# Shaping a minibinder against phage protein gp36

We start with a 91-residue minibinder that rests its second and third helices against the target, the Mu-like prophage protein gp36 from Cardiobacteriaceae. Every structure and effect we discuss comes from computation, and none from measurement.

The target: MNYCTARDLIAHANRASLITQLAGNDYGALPAPAATLDYFETGNAAPGYEDTLAALKARTEQAITLASGDIDGYLALLPGLQLPPQTLHAACMDMALFRLCERLEEESVIKQLNDSRHAYFNRLITGRAAVKNNPGYGSAQTTAPAAVFTDEQLRGY

The starting design: SIPGYMSKEEILALLRKVAEELFSPEQTEELMREIEEAADLAEANYEEFLEELEEAGKATAEAKRNAEEDYLIGLEFIRSSYISYMLDKNQ

Co-folded model of the target and the binder:
Amino acid sequence: MNYCTARDLIAHANRASLITQLAGNDYGALPAPAATLDYFETGNAAPGYEDTLAALKARTEQAITLASGDIDGYLALLPGLQLPPQTLHAACMDMALFRLCERLEEESVIKQLNDSRHAYFNRLITGRAAVKNNPGYGSAQTTAPAAVFTDEQLRGY
Amino acid sequence: SIPGYMSKEEILALLRKVAEELFSPEQTEELMREIEEAADLAEANYEEFLEELEEAGKATAEAKRNAEEDYLIGLEFIRSSYISYMLDKNQ
Repeated sequence: MNYCTARDLIAHANRASLITQLAGNDYGALPAPAATLDYFETGNAAPGYEDTLAALKARTEQAITLASGDIDGYLALLPGLQLPPQTLHAACMDMALFRLCERLEEESVIKQLNDSRHAYFNRLITGRAAVKNNPGYGSAQTTAPAAVFTDEQLRGY
Repeated sequence: SIPGYMSKEEILALLRKVAEELFSPEQTEELMREIEEAADLAEANYEEFLEELEEAGKATAEAKRNAEEDYLIGLEFIRSSYISYMLDKNQ
């Protein structure tokens, strides 16, 4: 399950002034940020940027899939807890932004936010371990975090 | 109490103020209903966890403080999600 959309993630990147940095190395130039956002909103690619925008969309979708997989791994260790969808959306936005931007060299607020979101889930898991004497909810309690199986599939970057 | 975190009431008031500047009164009330449902779920999860800690004999001051902090951090995520939503949807 994906906890945020590509449109939301690109808008998130734009609010952090990151769109122009997402063009990079292997992808060629992007159009201006407004035209990039429009592509994710409407599907209209600025002429001459079709391949670059399609590649950015694929990268964006991969980042969301990987971040959502991490969240799924954490939630598997929190059986019976129903977090607000908005909490999951916010975490996915920051964790996916980090994956989308991981080749940017910065000590970065992006990395700090990503690490903070991972820490939040780990704090919930650690705190709930003390009351795990109710096994009826946690049929998959011994499962490793989802990141293990995603490593086999998703060796991207 | 944990310094540096907004309370549920403070977050709801902030989000209402932003919504009132961006949307009609009817749209604002619909949005605030969703936000309150999310915040109420976060609070209910926190209260239920405190009860579980008490029942397990594990409700130390540290465990209760950590549970409260995790709840307040969860509220910050709700605030962030709705601020992002409202900025994207303004007319």

On the binder's helix 2, L41 and N45 meet the target loop running from L81 to P84, while F49 and L53 lean on target V131. On helix 3, E69 and D70 form salt bridges with target R123, and I73 and F77 cover target Y120. All changes are made in the binder, each time on the best design so far, which we call the parent sequence.

## The edges of the interface

Our first change is D88E. Near the end of helix 3, D88 pairs with target R15 but also sits close to the negative target D8. Predicted affinity falls. The longer glutamate pairs with target R7 instead and is still near target D8, so it may give up a good partner without escaping the repulsion. We keep the aspartate.

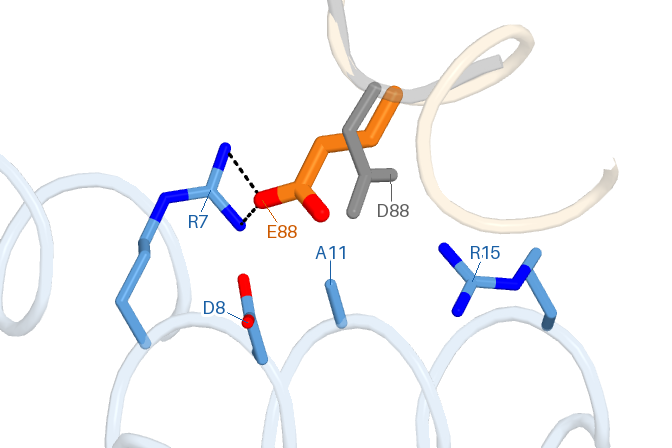
D88E near target R7, D8 and R15, with the old binder overlaid on the new pose: old side chain gray, new one orange, target residues blue. These views use one predicted model apiece and draw its polar contacts as dashes; the text counts only contacts that most of the models share.

Next comes N45Q, on helix 2, where the asparagine touches target L81 and hydrogen-bonds to the backbone of target Q82. Predicted affinity rises, and this becomes the parent sequence. Glutamine keeps the hydrogen bond and also lies against target Q82. The binder shifts, bringing its A38 onto target P84 and moving its L41 onto target Q82. The extra reach may let the helix settle more comfortably along this loop.

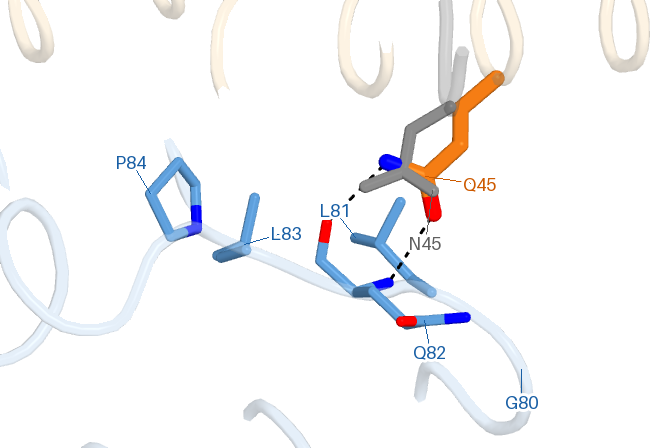
N45Q beside the target stretch from G80 to P84.

Now we combine L41Q and K58N. L41 rests on target Q82, while K58, in the loop after helix 2, grazes target A130 and P135. The pair is predicted to destabilize the complex severely, and we drop it. Yet Q41 hydrogen-bonds to target Q82, and N58 to the backbone of target A130 and V131, in a shifted pose. Such bonds may not repay the cost of removing water from polar groups, though this design cannot assign the loss to either change.

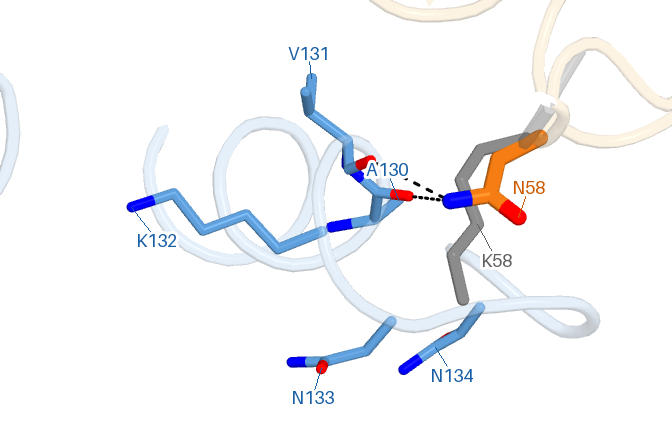
K58N near target A130 to N134, with the old binder overlaid on the new pose.

## Helix 3 near target R117

Consider S80Y with S81D. S80 only brushes target R117, and S81 lies against target Q86. Predicted affinity increases greatly, so both changes join Q45 in the parent sequence.

Y80 now reaches the hydrophobic target residues L113, F149 and L154. D81 forms a salt bridge with target R117, hydrogen-bonds to target T87 and touches target A90. The pose also adjusts, so that binder L87 meets target R15 and binder D88 hydrogen-bonds to target H12. Burying nonpolar surface and pairing charges are both plausible sources of the gain, but the two changes share the credit.

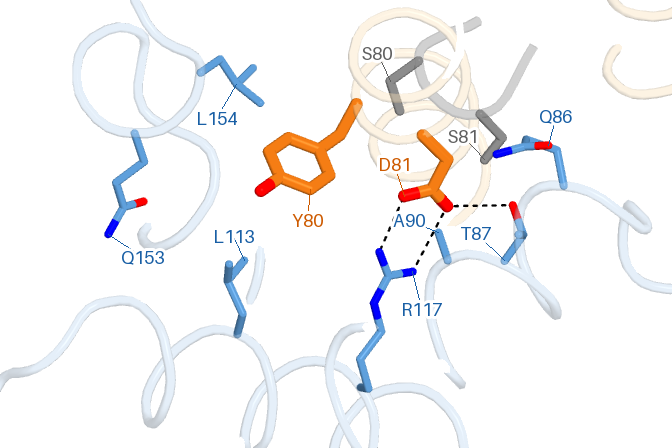
S80Y and S81D among target T87, A90, L113, R117 and L154.

## Around the target loop and R123

With Q45T, we replace the glutamine that touches target L81 and Q82 and bonds to the latter's backbone. Predicted affinity is essentially unchanged, and Q45 stays. Threonine retains only the contact with target L81, which suggests the backbone bond is dispensable in this parent sequence.

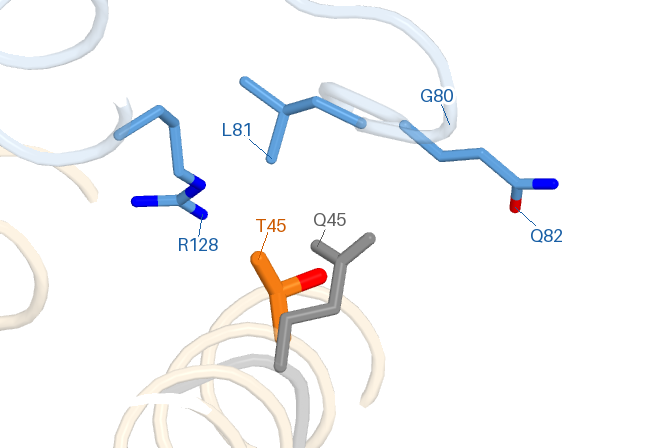
Q45T with target G80, L81, Q82 and R128.

The next design carries E69D and Y82F. E69 pairs with target R123, and Y82 rests on target Q86. Predicted affinity holds steady, so neither is adopted. The shorter D69 scarcely reaches the arginine, while F82 keeps its contact. Neither that salt bridge nor the tyrosine hydroxyl appears essential.

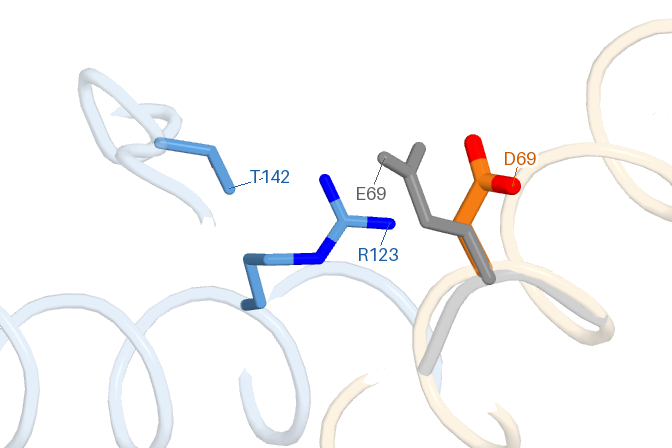
E69D with target R123 and T142.

Near the binder's N terminus, Y5F alters a residue that just skims target A146. We see no real change in predicted affinity and keep Y5. The phenylalanine makes no lasting contact, and there was probably little to lose.

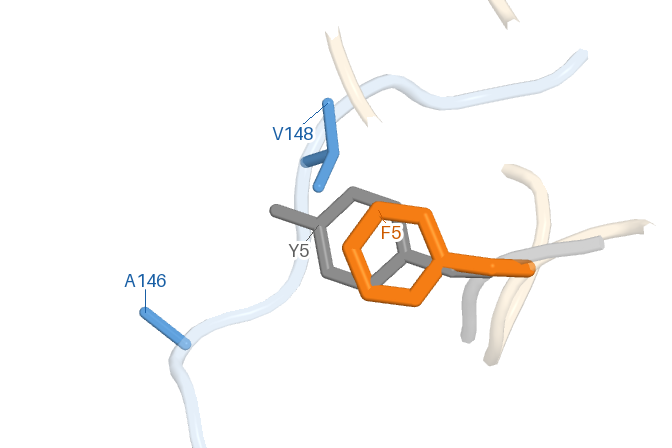
Y5F near target A146 and V148.

What about E69P with I83V? E69 has its salt bridge to target R123, and I83 sits against target Y157. Predicted affinity is far lower, and the parent sequence stands. Neither new residue holds a contact, the pose moves, and helix 2 loses contacts with target Q82 and V131. Since aspartate is tolerated at 69, proline's tendency to disrupt a helix is a likelier cause than the missing salt bridge. The smaller valine may contribute too.

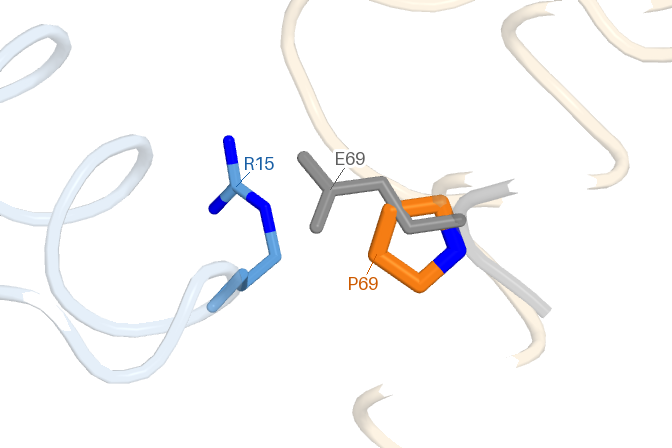
E69P with target R15 drawn and the old binder overlaid on the new pose.

## The binder's loop and its flanking helices

We now pair K58N with Y80R. In the current parent sequence, K58 lies on target V131 and P135 and bonds to the backbone of target N133, while Y80 covers target L113, F149 and L154. Predicted affinity stays about level, and we adopt neither. N58 bonds to the backbone of target V131 and N133. R80 still touches target L154 and pairs with target D94, although it approaches the positive target R117. The new salt bridge may offset the lost aromatic packing.

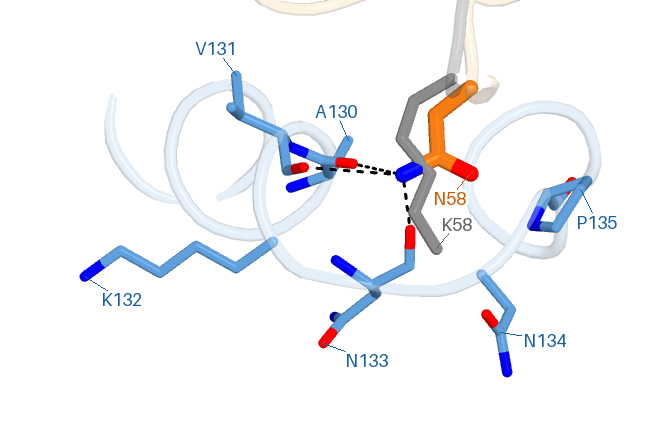
K58N alongside target A130 to P135.

Another design joins K58T to D70Q. K58 holds the target loop as before, and D70 touches target R123 and L124, forming a salt bridge with the arginine. These changes are predicted to diminish binding sharply and are discarded. T58 bonds to the backbone of target A130. Q70 keeps both neighbors but loses the charge pairing, which is a plausible cause, although no design tests D70Q alone.

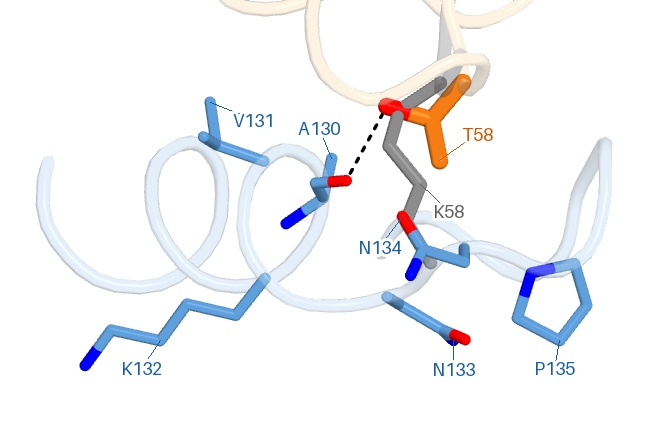
K58T with target A130, V131, N133 and P135.

Then we try A56S with K58N. A56 lightly touches target V131, which K58 also contacts. Predicted affinity is much the same, leaving the parent sequence in place. Both new residues make only glancing contacts, so a close grip here seems optional. This also points toward L41Q as the likelier problem in the earlier pair.

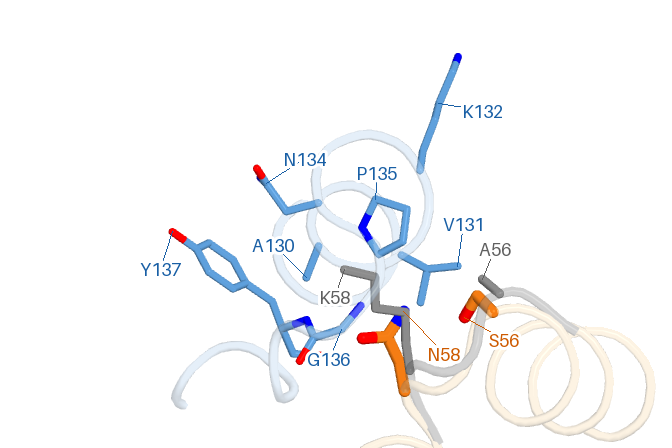
A56S and K58N near target V131, N134 and P135.

L53I and A56V put branched side chains where L53 presses on target V131 and A56 grazes it. Predicted affinity hardly moves, and neither is carried forward. I53 and V56 make much the same contacts, suggesting that this nonpolar spot accepts more than one shape.

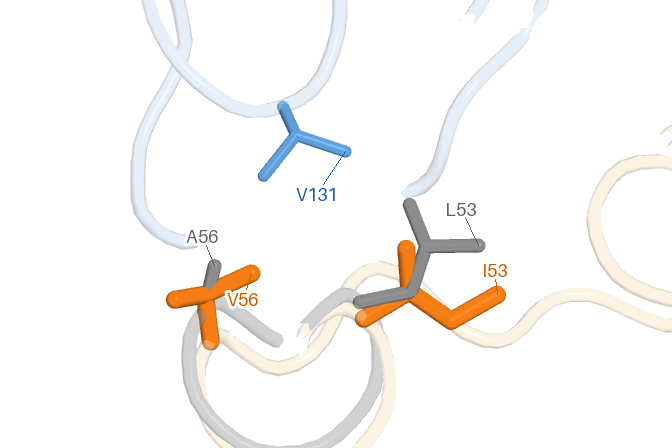
L53I and A56V around target V131.

K58M, on its own, replaces the lysine that spans target V131, N133 and P135. The predicted effect is negligible, so K58 remains. Methionine rests on target A130 and V131 without the backbone bond. Apparently the position does not need a positive charge.

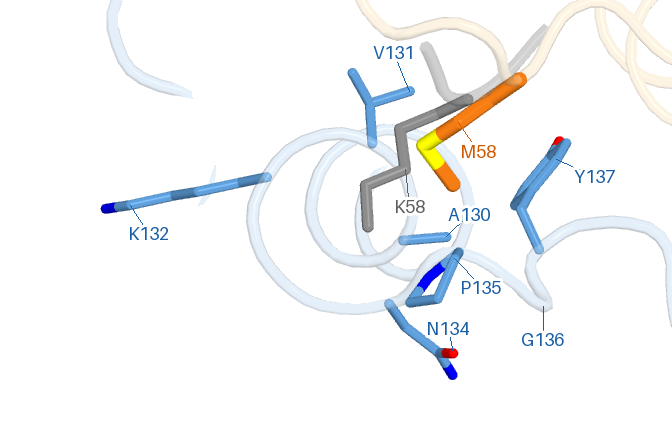
K58M near target A130, V131 and P135.

Along helix 2, we make L41A and F49M. L41 contacts target Q82, and the F49 ring spreads over target G127, R128 and V131. Predicted affinity decreases, and we keep the parent sequence. A41 no longer reaches the target, M49 touches only target V131, and binder Q45 loses its packing too. Less buried surface is the likely explanation, though we cannot divide the loss between the changes.

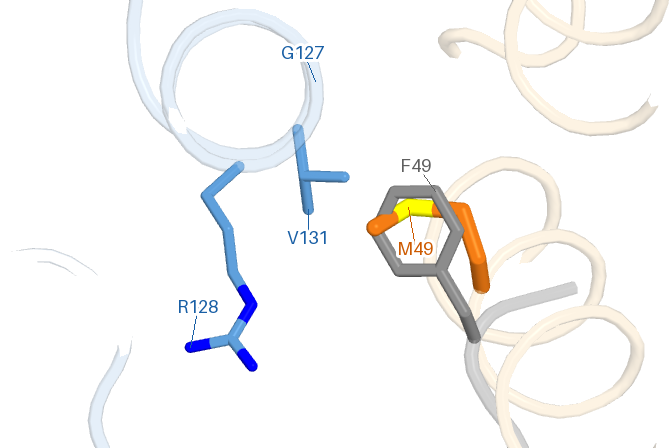
F49M facing target G127, R128 and V131.

Take Y5F together with K58Q. Y5 skims target A146, and K58 has its contacts with target V131, N133 and P135. Predicted affinity is comparable, and the parent sequence is retained. F5 now meets target P145, while Q58 merely brushes target A130. Both positions seem forgiving.

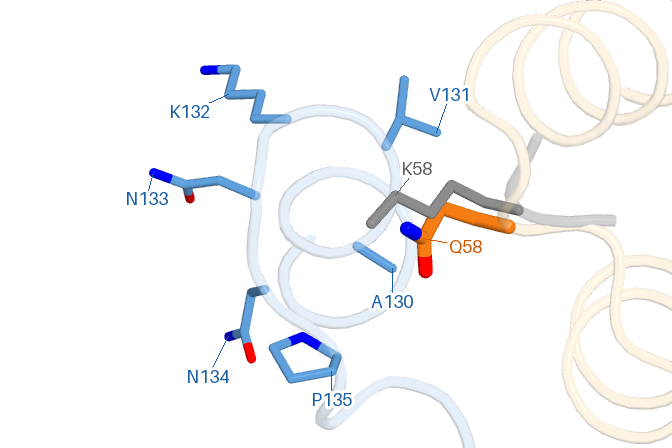
K58Q beside target A130 to P135.

## The interface as a whole

The best design carries N45Q, S80Y and S81D, and its predicted affinity is far higher than that of the starting design.

Its sequence: SIPGYMSKEEILALLRKVAEELFSPEQTEELMREIEEAADLAEAQYEEFLEELEEAGKATAEAKRNAEEDYLIGLEFIRYDYISYMLDKNQ

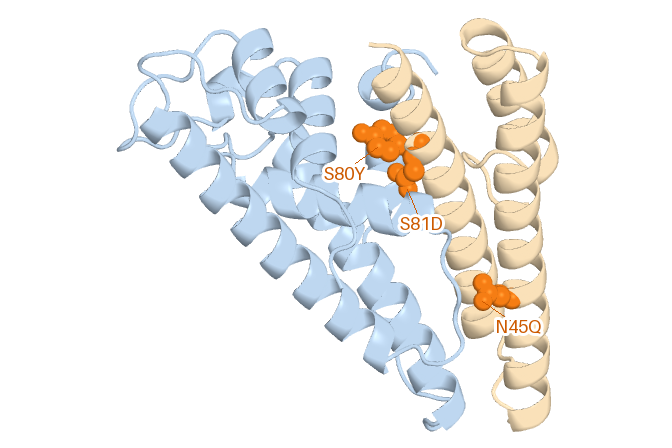
The final complex, with the target pale blue, the binder pale orange and the side chains from N45Q, S80Y and S81D as orange spheres.

So what does this target want? The predictions favor a helix 3 with large nonpolar side chains in the middle: I73 and F77 over target Y120, and Y80 against target L113, F149 and L154, though arginine appears workable at 80. Around them, they favor aspartates at binder positions 70, 81 and 88, facing target R123, R117 and R15 respectively. On helix 2, they favor glutamine over asparagine at 45, and bulky hydrophobic residues at 41, 49 and 53.

Binder positions 5, 56 and 58 look tolerant. The predictions argue against lengthening D88 and, with the caution that these changes come in pairs, against placing proline in helix 3, trimming I83, neutralizing D70, or making the hydrophobic contacts of helix 2 smaller or more polar.